Interviewer: What surface of the target does the binder cover?

Designer: A proline-rich loop, a short aromatic helix and the neighboring strands of a type VI secretion system protein from Pseudomonadota. Two helices of a 65-residue minibinder lie across them. All structures and outcomes here are computed, and none is measured in an assay.

Interviewer: The target's sequence is: MAFPFFFRREAARRTAVKRVVAAMVCASLAACASLPARKETADLIVKIKVSEGANPDEHQRPAPVMVRLYELKSAGAFENADFFTLQSDSRKVLGDDAIATDEFVMRPGDTRDIHRRADSAGTSVGVLVGYRELGKSVWRAVHKLRPAPEDAWYRAFTPRTKIKLNVDVGQQTVTITELE

The starting binder is: DPLIENLIMAIKNHFIITKLLYDNLKMDYKNGMSPEELKKEAIEDIKIVKFHYMIIIYMYRRLQQ

Backbone model:
């Protein structure tokens, strides 16, 4: 009598455990299906070109120039800061807005390609150029990044999106363009 | 409705991807990429655009069931 009764208790217990595990799996799948869609992180590709006549002195002699690239959460603080504050202590004025920073000293005629994964919080790219003649220069440029596609399963079968920017360091003016 | 949301997302992604690929091709042209490399890029871009269009059709057919 105990063995048949024991088998029925154990079978019922195994059935209850299977139902609880199935419910937990279903709840887990439902929770994953309810997660908000994420935007795909794009590859950011920046080509910096310094003109042959860049950064001239009063005698029109071109010179090497500091070029700093920022990835920004928002552009406001970057657009409103003065050059010397940005150059010397950009963290003080930008705070959390500065996600990433790259800095180079580039000669007239130089080009540089920068390839990196864009941060999902990034909205803009800012460029700071250390022109000698600051008062005659447009030493700052900002460009708003376009949205990447939303993550989806079928995106895995295609290359990650690329956002291409040109940074043109002219004689006394820097510009950022995606197209003209 | 999840099926409608998926269709809307597929349409949005199709437009976003098409615009990004178009802008990349224009940038490469402006930057002096050779005609042969531009042609190879355009052919690959068309394949990606066609794939995303087919995803829209797939999602639409699922909605009709």

Each round is compared with the template, the best design so far. What happens with the binder swap M27E?

Designer: Met27, on the binder's first helix, rests against target Lys164, Asn166 and Glu178. The swap is predicted to be severely damaging. No reliable placement emerges, perhaps because glutamate replaces a flexible, greasy side chain with a negative charge near Glu178.

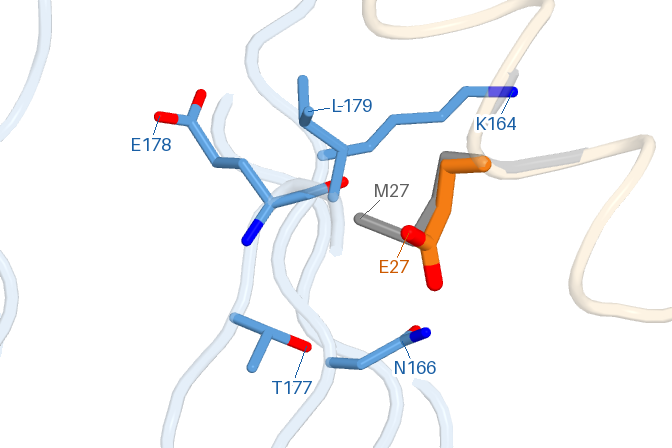
M27E beside target Lys164, Asn166 and Glu178, with the old side chain gray, the new one orange and target residues blue. These views use one predicted model apiece and draw its polar contacts as dashes; the discussion ignores those that don't recur across predictions.

Interviewer: What about N13E with K26H?

Designer: Binder Asn13 touches target Pro149 and hydrogen-bonds to Tyr154 and the Glu150 backbone, while binder Lys26 meets target Leu179. The pair is computed to be unfavorable. The binder relocates, its Glu13 meeting target Met24 and Ser28 and its His26 finding no steady partner. Lost hydrogen bonds may contribute, but the swaps cannot be separated.

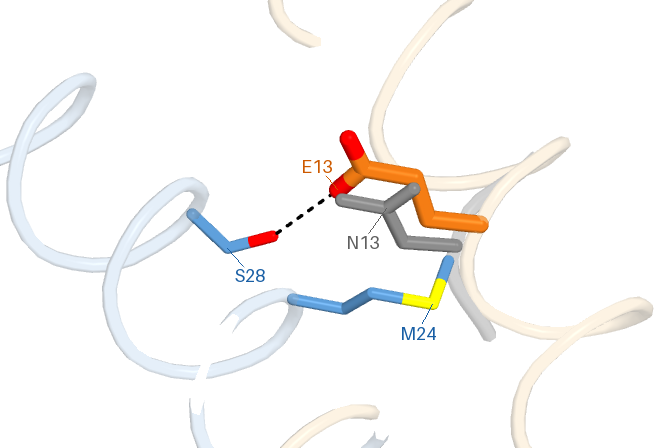
N13E with target Met24 and Ser28.

Interviewer: And I55Y, on the second helix?

Designer: Binder Ile55 leans on target Tyr154. With tyrosine there, the design is much less likely to bind, by the model. It has no dependable position, suggesting that a bulky ring fits poorly against the target's aromatic helix.

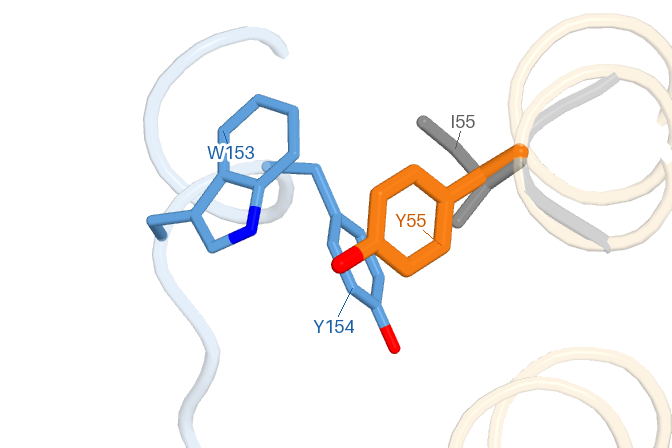
I55Y near target Trp153 and Tyr154.

Interviewer: How does I16L fare?

Designer: Binder Ile16 lies along the target loop at Pro147, Ala148 and Pro149. Leucine is computed to be strongly unfavorable, leaving the complex uncertain. It matches isoleucine in size but branches farther from the backbone, so shape probably matters here.

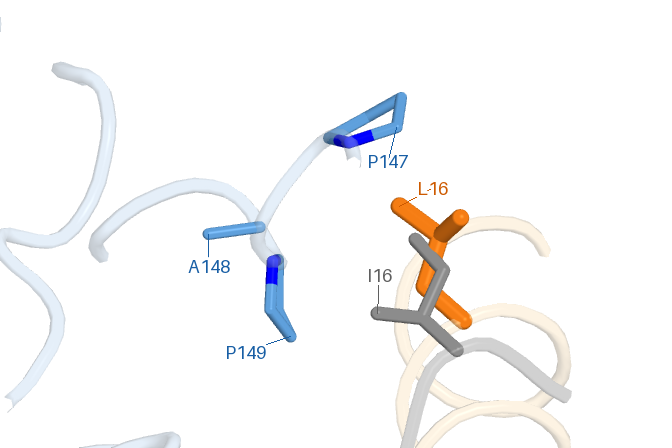
I16L beside target Pro147, Ala148 and Pro149.

Interviewer: What comes of I16E plus Y58Q?

Designer: Binder Ile16 covers that loop, while Tyr58 only grazes target Trp153. Together the swaps are predicted to be very damaging, and no convincing arrangement appears. A charge would plausibly suit the nonpolar loop badly, though Y58Q may contribute.

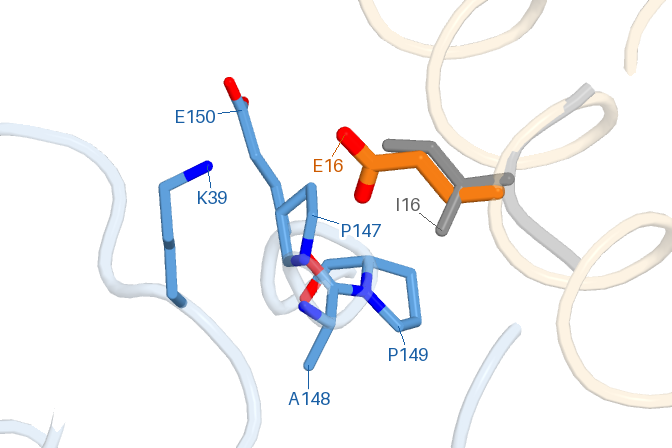
I16E with the target loop from Pro147 to Glu150.

Interviewer: What does I55T do?

Designer: It alters the binder isoleucine that meets target Tyr154. By the model, binding becomes far less likely, with no trustworthy placement. Threonine keeps the branching but is smaller and polar, so it may cover the ring inadequately.

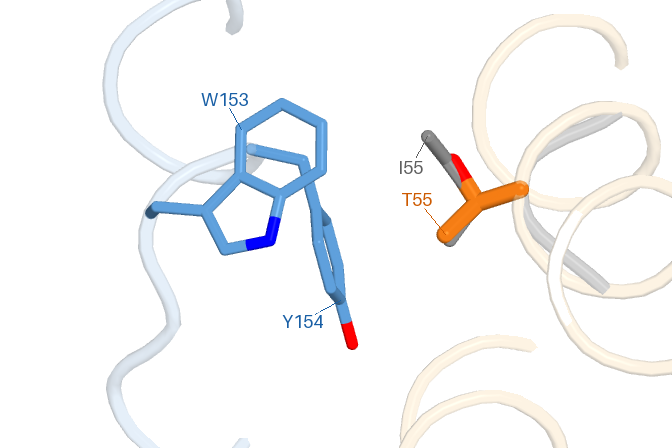
I55T near target Trp153 and Tyr154.

Interviewer: And D28W together with I55L?

Designer: Binder Asp28 forms a salt bridge with target Lys164, and Ile55 contacts target Tyr154. This combination is predicted to be damaging. The binder shifts, putting Trp28 against target Arg14, and Leu55 against target Ser28, Leu29, Cys32 and Trp153. Either the missing charge pair or the altered shape could be responsible.

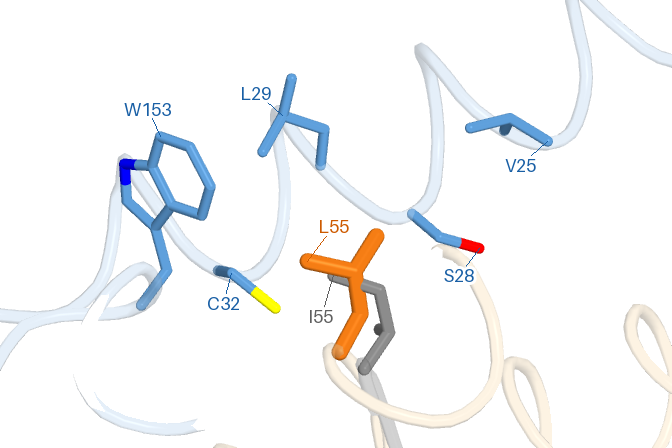
I55L among target Ser28, Leu29, Cys32 and Trp153.

Interviewer: What about I16M?

Designer: Binder Ile16 sits on target Pro147 through Pro149. Methionine is computed to be highly unfavorable, and the binder's location is unresolved. With leucine faring similarly, greasiness alone seems insufficient, and the loop may prefer isoleucine's compact branch.

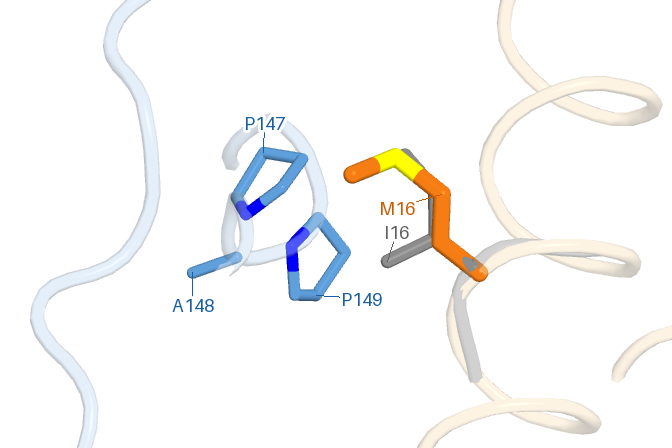
I16M beside target Pro147, Ala148 and Pro149.

Interviewer: How does D23S come out?

Designer: Binder Asp23, on the first helix, touches target Leu179 and makes a salt bridge with Arg146. Serine is predicted to be advantageous, and this becomes the template. Ser23 hydrogen-bonds to the target's Leu179 backbone, and binder Tyr58 gains a contact with target Leu29. An exposed salt bridge competes with water, so a small hydroxyl that reaches the backbone may be worth more.

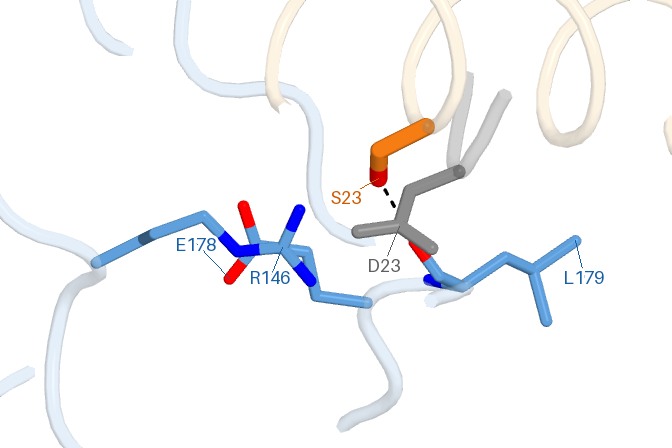
D23S with target Arg146, Glu178 and Leu179.

Interviewer: And I17V?

Designer: In this template, binder Ile17 nestles against target Pro149 and Arg155. Valine makes the design far less likely to bind, by the model. No clear complex results. Valine is just one carbon smaller, which suggests that this spot needs filling closely.

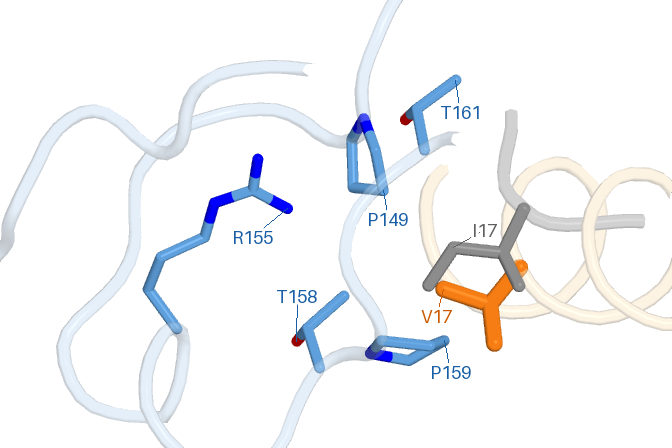
I17V near target Pro149, Arg155 and Thr158.

Interviewer: What happens with N24V and K30R?

Designer: Binder Asn24 hydrogen-bonds to the backbone of target Lys162 and Lys164, and binder Lys30 touches target Leu179. The pair is computed to be strongly unfavorable. In a different arrangement, Val24 meets target Arg14 and Val17, while binder Arg30 has no lasting contact. Valine's side chain cannot hydrogen-bond to the strand, a plausible cause that this round does not isolate.

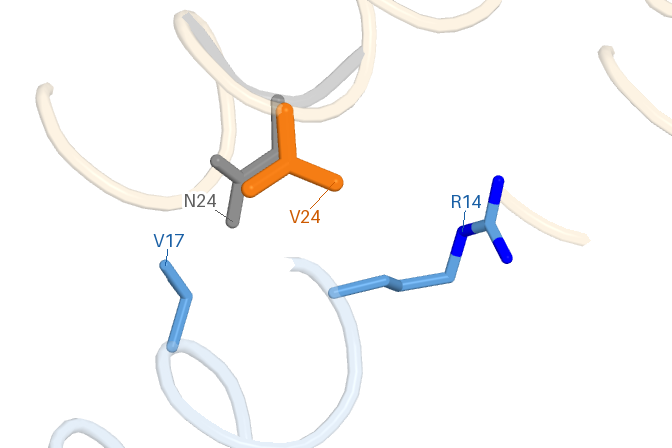
N24V with target Arg14 and Val17.

Interviewer: What about N31Y with I48V?

Designer: Binder Asn31 touches target Lys47 and hydrogen-bonds to Asn166. On the second helix, binder Ile48 meets target Pro159. This design is more likely to bind, by the model, so both swaps join D23S in the template. Tyr31 lies against target Asn166 and Val48 against target Thr158, while binder Tyr58 loses target Leu29. The ring may offer the strand a broader surface, but either swap could supply the gain.

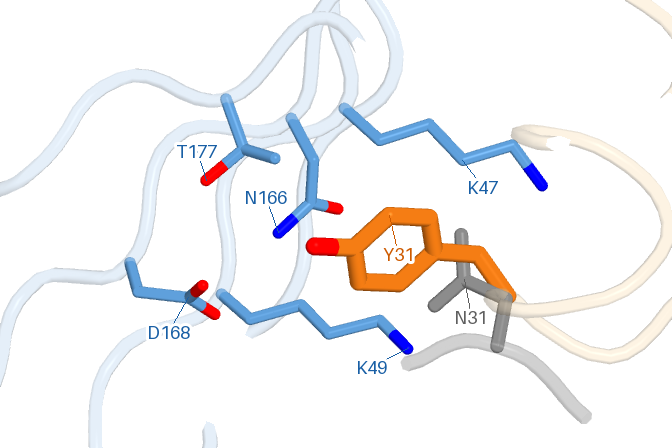
N31Y near target Lys47, Asn166 and Asp168.

Interviewer: And N13M with D28S?

Designer: Binder Asn13 hydrogen-bonds to target Glu150 and Tyr154, and binder Asp28 pairs with target Lys164. These swaps are predicted to be severely damaging. The binder moves, with Met13 on target Met24 and its Ser28 just brushing target Glu10, Arg13 and Arg14. Removing two polar anchors probably loosens the original alignment.

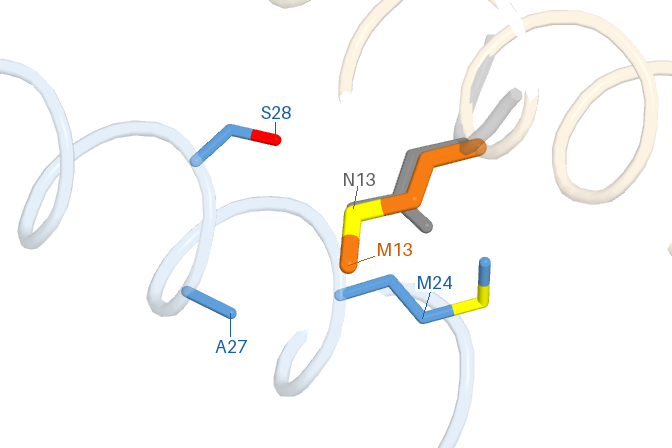
N13M with target Met24, Ala27 and Ser28.

Interviewer: How do N24W and H52T fare?

Designer: Binder Asn24 holds the target strand's backbone, while binder His52 contacts target Tyr154 and Thr158 and hydrogen-bonds to Arg155. The result is computed to be very unfavorable, without a credible placement. Tryptophan may crowd the strand, and threonine may fall short of histidine's partners.

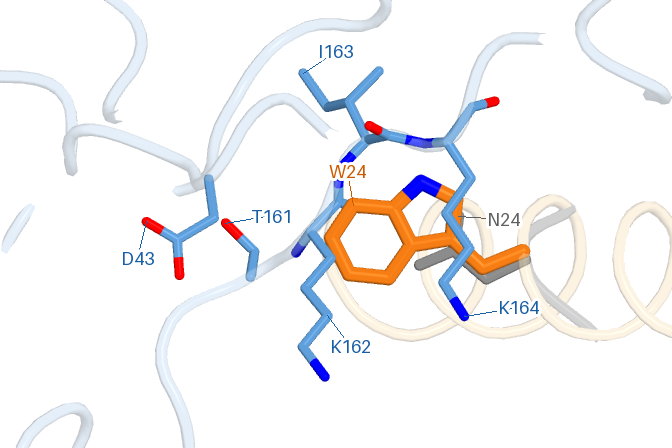
N24W beside target Lys162, Ile163 and Lys164.

Interviewer: What does A10M do?

Designer: Binder Ala10 only skims target Tyr154. Methionine is predicted to be highly damaging. The binder settles differently, with Met10 on target Ser28. A light contact need not mean spare room, and a longer side chain may crowd Tyr154.

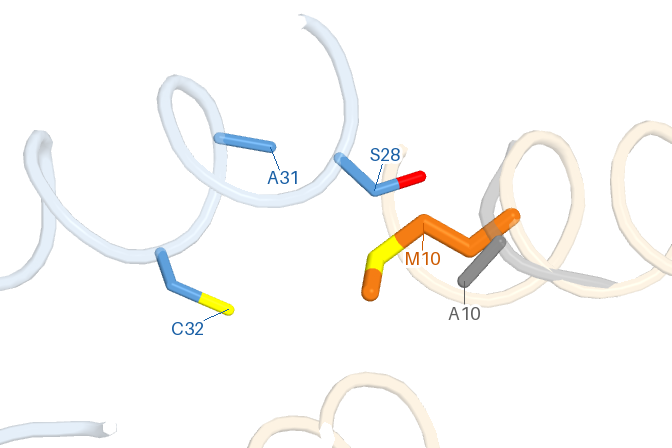
A10M with target Ser28, Ala31 and Cys32.

Interviewer: And N13M combined with S23E?

Designer: Binder Asn13 hydrogen-bonds to target Glu150 and Tyr154, and binder Ser23 to the target's Leu179 backbone. By the model, this variant is much less likely to bind. It is repositioned, with Met13 against target Met24 and binder Glu23 lacking a consistent partner. Every replacement of Asn13 accompanies a move, which suggests an anchoring role, although each comes with a second swap.

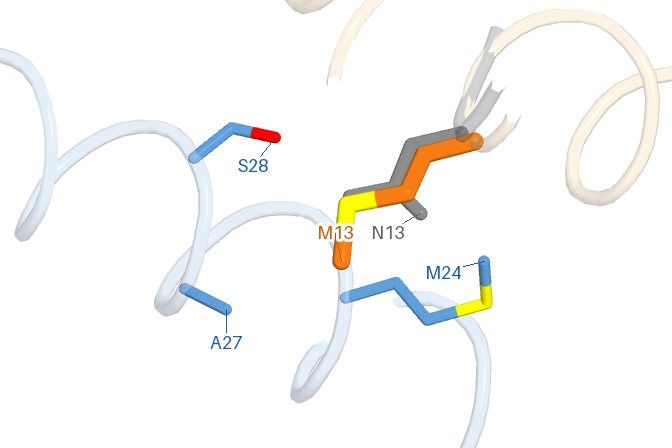
N13M near target Met24, Ala27 and Ser28.

Interviewer: Which design is best overall?

Designer: The one carrying D23S, N31Y and I48V. It is far more likely to bind than the starting design, by the model, and its interface is predicted with confidence.

Its sequence is: DPLIENLIMAIKNHFIITKLLYSNLKMDYKYGMSPEELKKEAIEDIKVVKFHYMIIIYMYRRLQQ

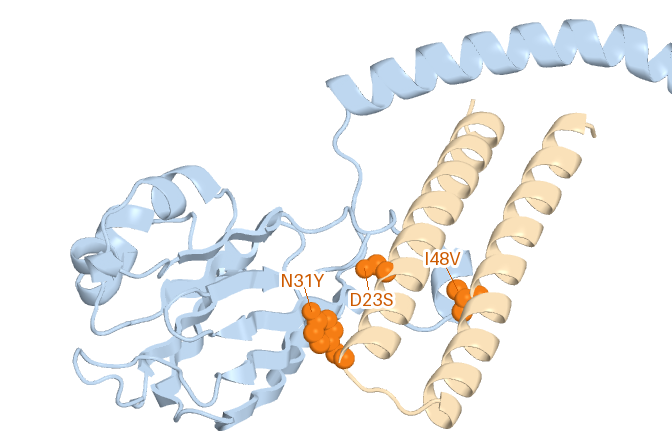
The whole final complex, with the target pale blue, the binder pale orange and the side chains changed by D23S, N31Y and I48V as orange spheres.

Interviewer: So what does this target want from a binder?

Designer: The predictions favor closely fitted nonpolar side chains. Binder Ile16 and Ile17 cover the loop around target Pro149, binder Ile55 meets target Tyr154, and binder Met27 spreads across the strands near target Lys164 and Asn166. Binder Phe51 and His52 also line the aromatic helix, though neither is changed alone, and position 10 seems best kept small.

Around that packing, the predictions favor short polar side chains that reach the target's backbone: binder Asn13 to target Glu150, Ser23 to target Leu179, and Asn24 to target Lys162 and Lys164. Binder Asp28 adds a salt bridge, and binder Tyr31 and Val48 are favored as a pair.

Single swaps argue against glutamate at binder position 27, methionine at 10, tyrosine or threonine at 55, and even mild reshaping at 16 or 17. Paired swaps suggest, less directly, that the asparagines at 13 and 24 and the aspartate at 28 should stay.